The target was a DNA-binding protein from Brachybacterium, possibly a single domain of it, and the starting design was a 77-residue minibinder with three helices.

Target sequence: METLPRTPSPSTDTTPQTLTPARLSERWDIPVATLAGWRYRGKGPAFLRLNGAVRYRVADVEDYEAAQLHGGIA

Starting design: GNPPPDDAEEAALFAELSRYVEAELARLLGFTADSSGYTEIDEYYHALVRQLGPRQQRVIDRIFDDFLREWEARNAG

The two are predicted to dock like this:
């Protein structure tokens, strides 16, 4: 197999452990308003309420993605 | 309109939603809602369900869903 691509040396990249609704909207290409509708209906990934702000933990987003995978049997 | 912090769209959404919901609850049920203690849609929704009781939940659902559908239509174009 070909050599692995060169990886960046430093691990200083910021890796957010949470996403705002806007960031999740960008990730999934789903409107912020649709995500908001899911929250009050008890749908979508788990989320945090932090002093009135909504944040999604990346791990919970990934768990939801895995649970929603359909037809992905090789 | 300013370039936002990441929460600006959510804040704008809530500000407009809360005005719409207050008007609709007054019109349909004669209920005076107060959104001043809330900044997030989910908290406000559940507070209204607690205040109005589960018998009115379908009315609350319709109001919230109608607003969100219109918001998406306006902001998709």

All the structures were predicted, and every verdict on binding was computed from their interfaces rather than measured.

The binder's first helix and the loop before it lay against target T20, V32 and A33, with D6, D7 and E10 forming salt bridges to target R23, R55 and R39. Binder E40, D42 and E43, around the start of the second helix, paired with target R39 or R49. Binder D42, Y45, F64, D65 and L68 gathered around target Y40, while E72, further along the third helix, reached target P31, A33 and T34.

## Design 1: L13Y, D42V, D65Y

Basically, L13Y, D42V and D65Y pushed predicted binding far downward. No reliable pose emerged, so only the old contacts offer clues. Binder L13 had rested on target A33, while D42 and D65 had formed salt bridges with target R49 and R41. Neither valine nor tyrosine can supply that charge, though the blame could not be divided. The starting design remained the parent, the best so far and the base for the next replacements.

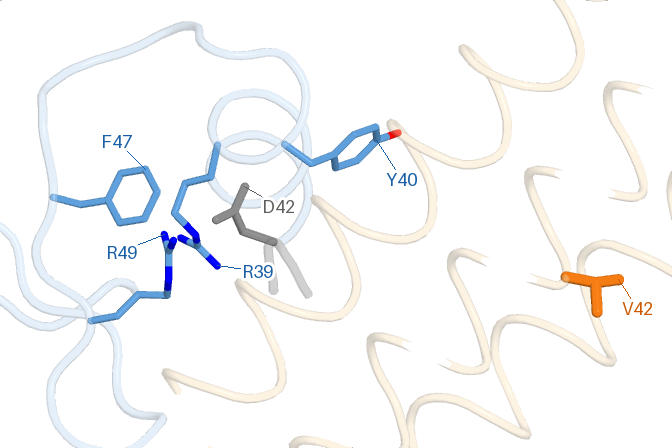
D42V laid onto the parent's pose near target R39, Y40, F47 and R49, with the old side chain gray, the new one orange and target residues blue. These views use one predicted model apiece and draw its polar contacts as dashes; a bond that most other predictions lack is treated as absent in the text.

## Design 2: T39E, E43A, E72A

The variant carrying T39E, E43A and E72A, modelled with the target, was seemingly a weaker binder. Binder loop position 39 lost its hydrogen bond to the backbone of target G52, and A43 only grazed target R49, which the glutamate had bridged. Binder A72 kept target P31 but gave up A33 and the hydrogen bonds to T34. These polar losses probably added up, and none of the replacements was kept.

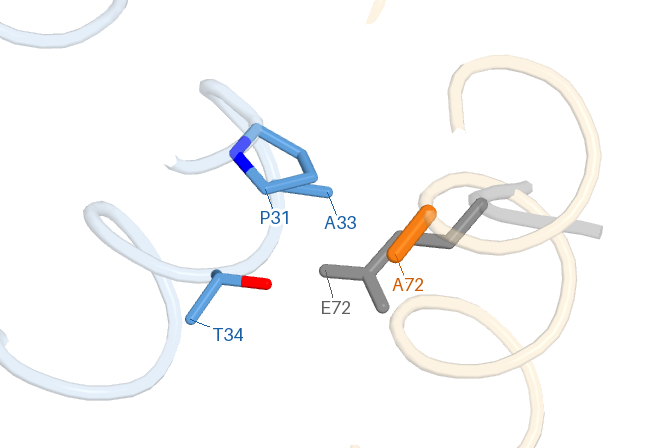
E72A beside target P31, A33 and T34.

## Design 3: D6Q, E9S

Introducing D6Q and E9S sharply lowered the predicted affinity. The binder could not be placed with confidence. Its D6 had lain against target T20 and paired with R23, and its E9 had leaned on target V32. Removing negative charge opposite an arginine-rich surface, and shortening the side chain at 9, may have loosened this end of the interface.

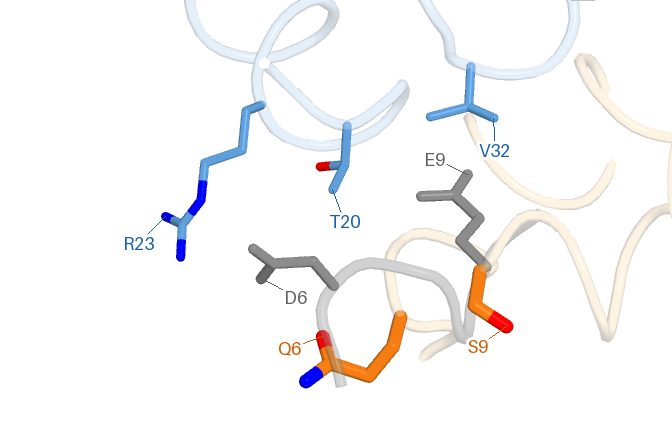
D6Q and E9S laid onto the parent's pose near target T20, R23 and V32.

## Design 4: L13P, W71F

L13P with W71F drove computed binding steeply down, leaving no trustworthy pose. Binder L13 had sat against target A33, which W71 only brushed. Proline lacks the backbone NH that a helix needs, so distortion of the first helix is a plausible cause, although W71F was not tested separately.

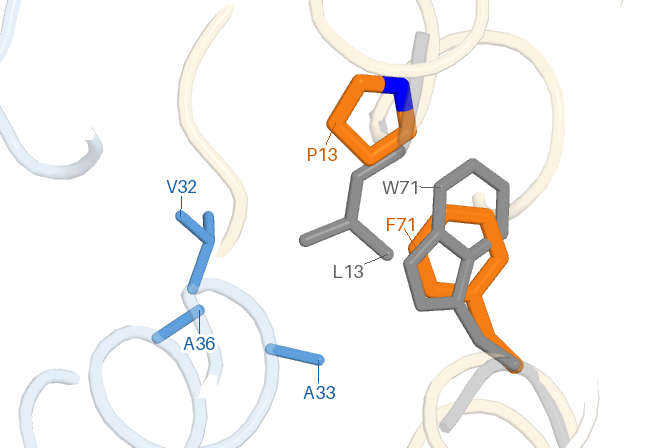
L13P and W71F laid onto the parent's pose near target V32, A33 and A36.

## Design 5: D42S, N75L

Modelled in the complex, the variant with D42S and N75L appeared to be a stronger binder. In the second helix, S42 still nestled against target R39 and Y40, let go of F47, and exchanged the salt bridge to R49 for a hydrogen bond. A small neutral hydroxyl may fit more comfortably among the binder's neighbouring acids. Position 75 made no persistent contact before or after, but its contribution could not be excluded. Both replacements entered the new parent.

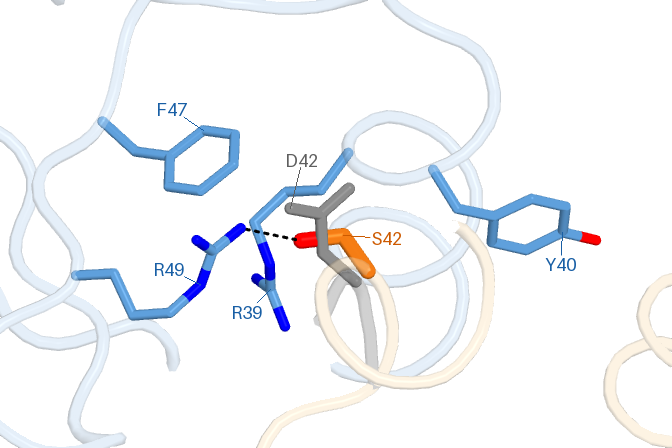
D42S among target R39, Y40, F47 and R49.

## Design 6: I41V, L68F, W71K

Introducing I41V, L68F and W71K raised the predicted affinity. In the parent, third-helix L68 had packed only against target Y40, whereas F68 spread across A33, A36, G37 and Y40. Alanine and glycine leave a shallow helical surface that a flat ring can cover, making F68 the likeliest contributor, though it was not isolated. Binder positions 41 and 71 still only skimmed the target. Binder L75 gained target P31, while E72 lost A33 and its hydrogen bond to the T34 backbone. This design became the parent.

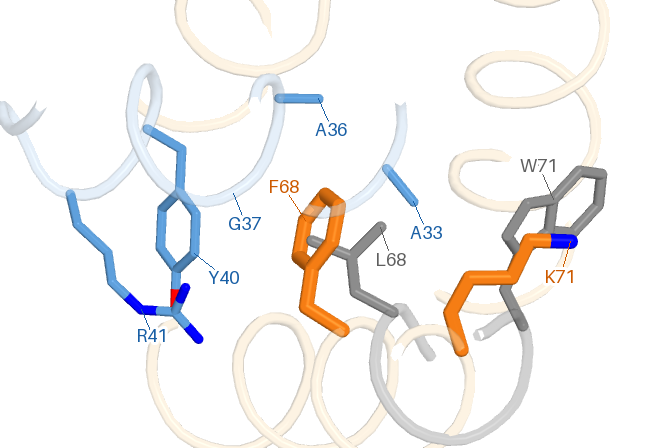
L68F and W71K near target A33, A36, G37, Y40 and R41.

## Design 7: E40D, I63L

Basically, E40D and I63L sent predicted binding a long way down. From its loop, binder E40 had bridged target R39 and R49 and lain against V54; the shorter aspartate held only R49. Binder S42 also slipped off target R39 and Y40, and D65 lost its backbone hydrogen bond with Y40. Position 63 had no lasting target contact, so any effect there was presumably indirect.

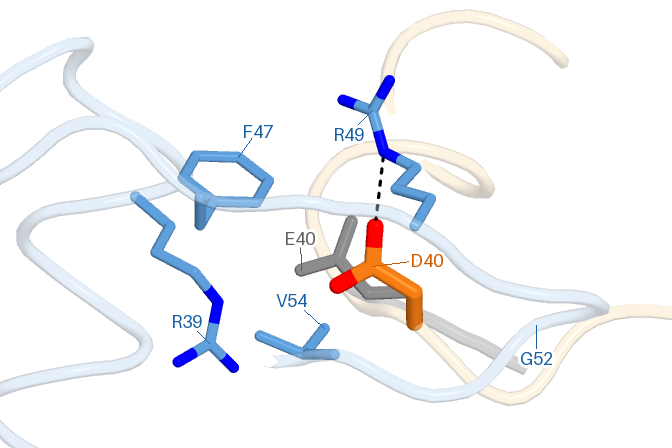
E40D with target R39, F47, R49, G52 and V54.

## Design 8: L13V, E40D

The L13V and E40D variant was seemingly a weaker binder in the modelled complex. Binder V13 still met target A33, and this time D40 kept both arginines and V54. Yet S42 again left target R39 and Y40, and D65 again lost its backbone hydrogen bond with Y40, though it now packed against that residue. The repetition suggests that shortening the acid at 40 shifts the neighbouring contacts even when its salt bridges survive.

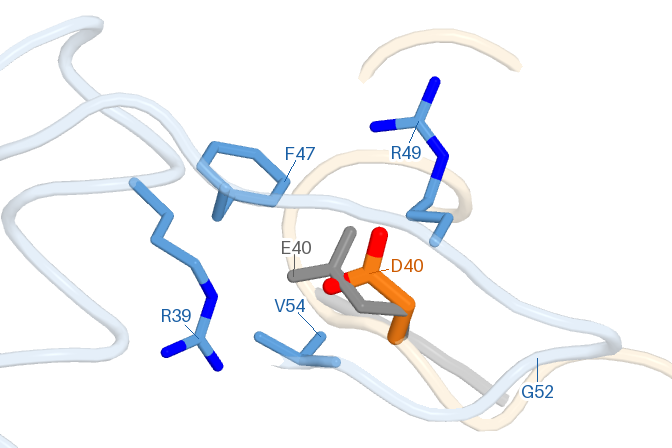
E40D beside target R39, F47, R49, G52 and V54.

## Design 9: D7E, F68S

Putting D7E and F68S into the binder greatly lowered its expected affinity, and no dependable pose was found. D7E preserved the charge that had paired with target R55, although with a longer reach. F68S removed the ring covering target A33, A36, G37 and Y40. Serine can fill little of that space, which makes it the more natural suspect.

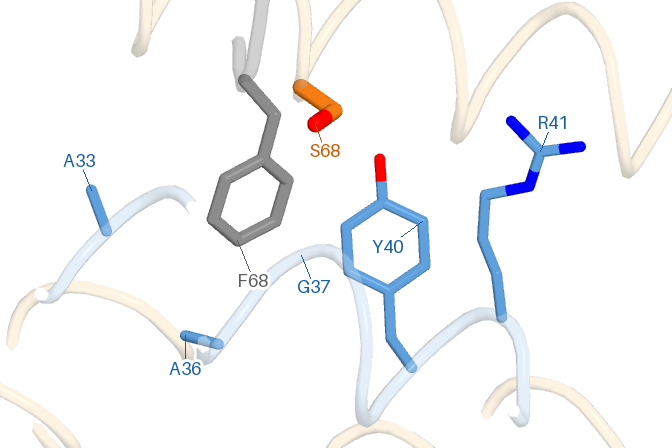
F68S laid onto the parent's pose near target A33, A36, G37, Y40 and R41.

## Design 10: H46E, D61R

Together, H46E and D61R pushed predicted binding upward. Second-helix H46 had made no regular contact, but E46 formed a salt bridge with target R49. In the third helix, D61 had hardly reached target Y40, whereas R61 lay along Y40 and R41; that packing may have offset the like charge of R41 close by. Binder V41 also settled against target Y40, and F64 gained a backbone hydrogen bond with it. Either replacement could have helped, and both were carried into the new parent.

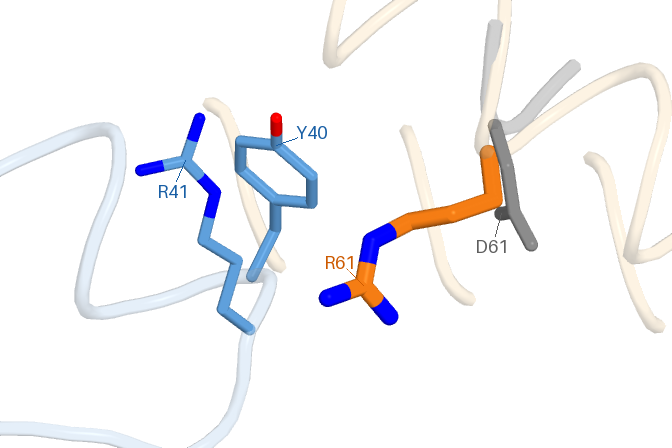
D61R beside target Y40 and R41.

## Design 11: S42D, R61A

Modelled with the target, the variant bearing S42D and R61A looked a much weaker binder. Binder D42 regained the salt bridge to target R49 but did not pack on R39 or Y40. Binder A61 made a backbone hydrogen bond with target Y40 in place of the arginine's packing, while V41's packing and the backbone hydrogen bonds of F64 and D65 with Y40 disappeared. The salt bridge was apparently poor compensation for a looser hold on the tyrosine.

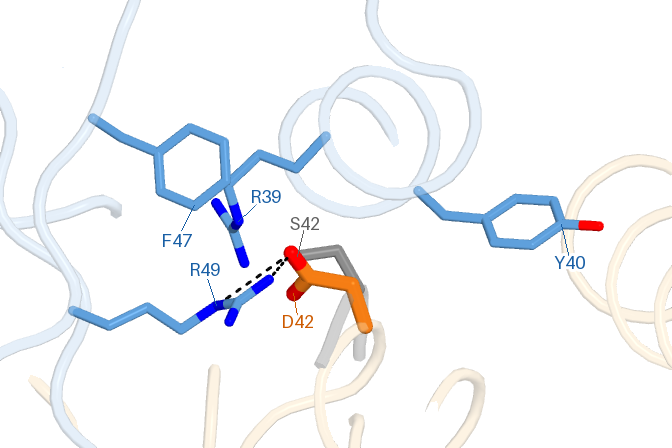
S42D with target R39, Y40, F47 and R49.

## Design 12: N2P, Y20R, E43S

Introducing N2P, Y20R and E43S lowered the computed affinity. Binder positions 2 and 20 stayed clear of sustained contact, and S43 touched target R49 as the glutamate had, though without its charge. Binder V41 and S42 came off target Y40, while R61 gained hydrogen bonds with Y40 and left R41. Lost packing may account for the decline, but the contacts did not show which replacement caused it.

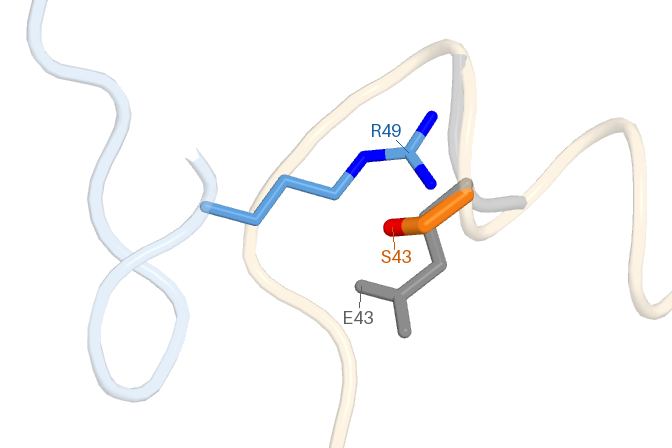
E43S beside target R49.

## Design 13: L13W, F64L

L13W and F64L pushed modelled binding far downward. Binder W13 added target A36 to the existing A33 contact, and V41 also reached A36. Binder L64 stayed against target Y40 but lacked the backbone hydrogen bond that F64 had made. The contacts hardly explain so large a fall; the bulky indole or the loss of the phenyl ring may have disturbed the binder's own packing.

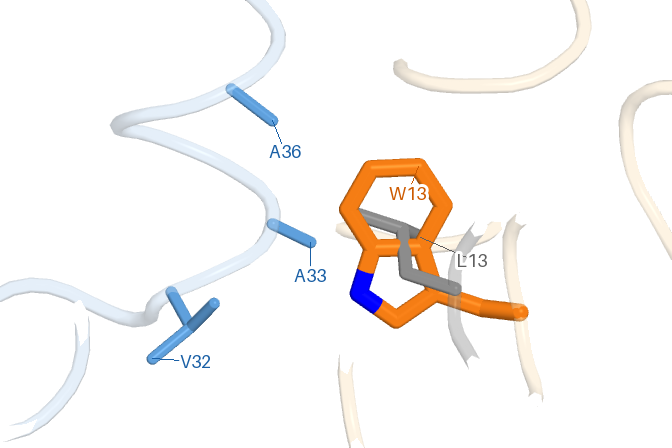
L13W near target V32, A33 and A36.

## Design 14: E46K, E72Y

The variant with E46K and E72Y was predicted to be a far weaker binder. It adopted no convincing pose. Lysine put a positive charge where binder E46 had paired with target R49, so repulsion is a reasonable inference. Binder E72 had only brushed target T34 and R41, but a bulky tyrosine there could also have interfered.

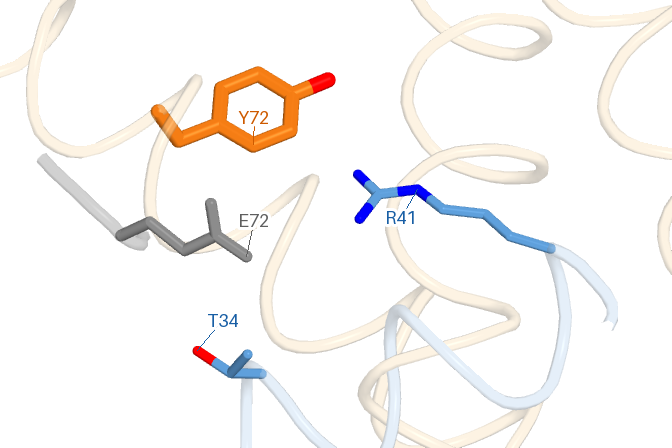
E72Y laid onto the parent's pose near target T34 and R41.

## Design 15: E46Y, K71F

Bringing in E46Y and K71F reduced the predicted affinity. Binder Y46 exchanged the salt bridge with target R49 for a hydrogen bond to the Y40 backbone. Binder F71 packed on target A33, which lysine had only skimmed, and E72 recovered its hydrogen bond to the T34 backbone. However, F64 lost its backbone hydrogen bond with target Y40, and L75 left P31. The result fits a preference for an acid at 46, without proving it.

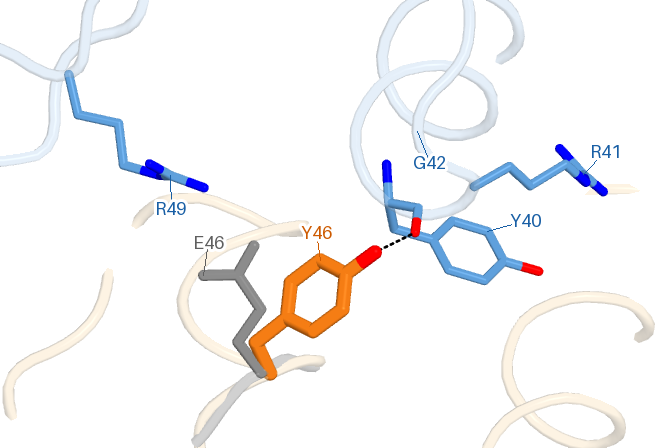
E46Y among target Y40, R41, G42 and R49.

## Design 16: E40N, S42D

Basically, E40N and S42D pulled predicted binding sharply down. Binder N40 kept target V54 and hydrogen-bonded to the G52 backbone, but could not replace the salt bridges to R39 and R49. Binder D42 bridged R49 and packed on F47, abandoning R39 and Y40. Binder V41's packing and F64's hydrogen bond with target Y40 also went, and R61 traded R41 for a backbone hydrogen bond with Y40. Moving the charge from 40 to 42 seemingly did not preserve its value.

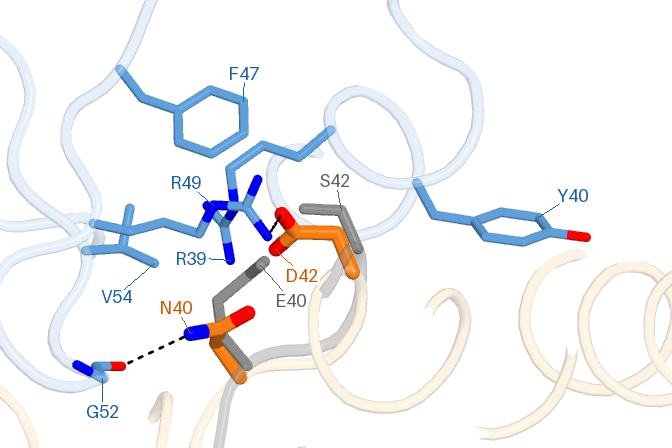
E40N and S42D with target R39, Y40, F47, R49, G52 and V54.

## Design 17: D6T, L13I, S42M

The D6T, L13I and S42M variant emerged from modelling as a much weaker binder, with no settled pose. Binder D6 and L13 had rested on target T20 and A33, and both received side chains that branch close to the backbone. Methionine could not reproduce S42's hydrogen bond to target R49 and may have crowded R39 and Y40. The individual effects remained unresolved.

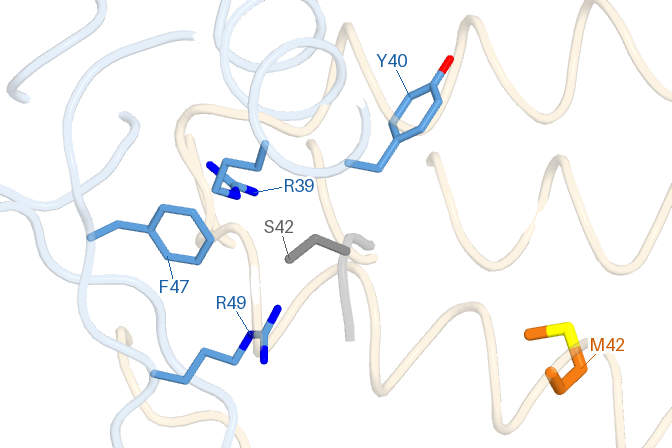
S42M laid onto the parent's pose near target R39, Y40, F47 and R49.

## Design 18: E40Q, D65G

Introducing E40Q and D65G cut the expected affinity severely. Binder Q40 had the length to stay on target V54 but no charge for R39 and R49. Binder G65 lost the hydrogen bonds with target Y40 and the salt bridge to R41, and glycine may also have softened the third helix. Binder V41 and R61 lost their packing on the target too, so both polar anchors and their surroundings seem to have suffered.

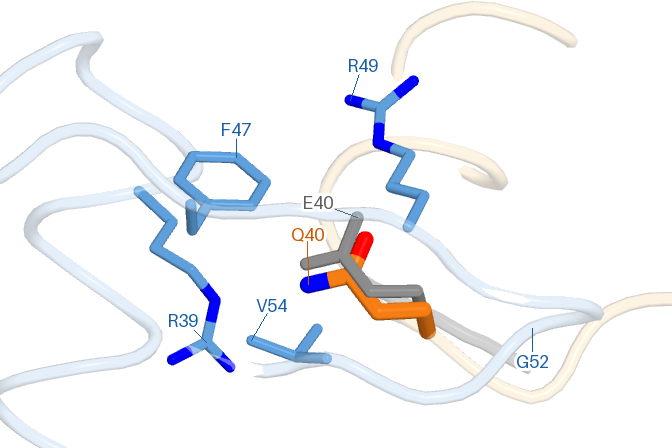
E40Q with target R39, F47, R49, G52 and V54.

## Design 19: E10W, E40W

E10W and E40W drove predicted binding far downward, and no credible pose remained. Binder E10 had lain against target P21 and shared target R39 with E40, which also held R49 and V54. The tryptophans removed both acidic partners of R39 and added considerable bulk, either of which could have disrupted the site.

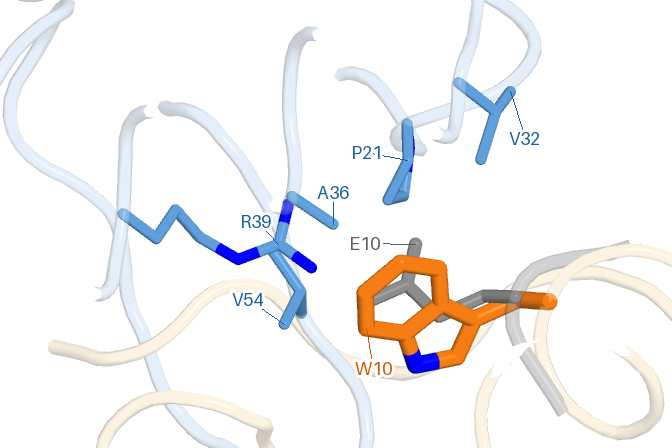
E10W laid onto the parent's pose near target P21, V32, A36, R39 and V54.

## What the target wants

The best overall was design 10, which differed from the start by I41V, D42S, H46E, D61R, L68F, W71K and N75L. It had a confidently modelled interface and was predicted to bind far better than the starting design.

Final design: GNPPPDDAEEAALFAELSRYVEAELARLLGFTADSSGYTEVSEYYEALVRQLGPRQQRVIRRIFDDFFREKEARLAG

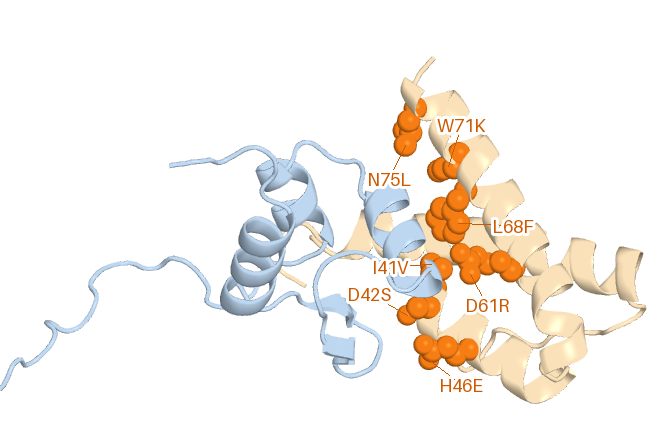
The whole final complex, with the target pale blue, the binder pale orange and the side chains that differ from the start as orange spheres.

Because replacements always came in groups, each preference is an inference. The predictions favor a close enclosure of target Y40 by binder V41, S42, Y45, R61, F64, D65 and F68. Position 42 seems to want a small, neutral hydrogen-bonding side chain, 61 a long one, and 68 an aromatic ring that also covers target A33, A36 and G37. Leucine at 13, against target A33, was never improved upon.

Around that centre, the predictions favor acids facing the target's arginines: binder D7 for R55, E10 for R39, E46 for R49, D65 for R41, and a full-length glutamate at 40 for both R39 and R49. They disfavor shortening or neutralizing E40, reversing the charge at 46, stripping the side chain from 65 or 68, and putting proline or a large ring at 13. Additional salt bridges or hydrogen bonds generally did not rescue predicted binding when the packing around target Y40 loosened.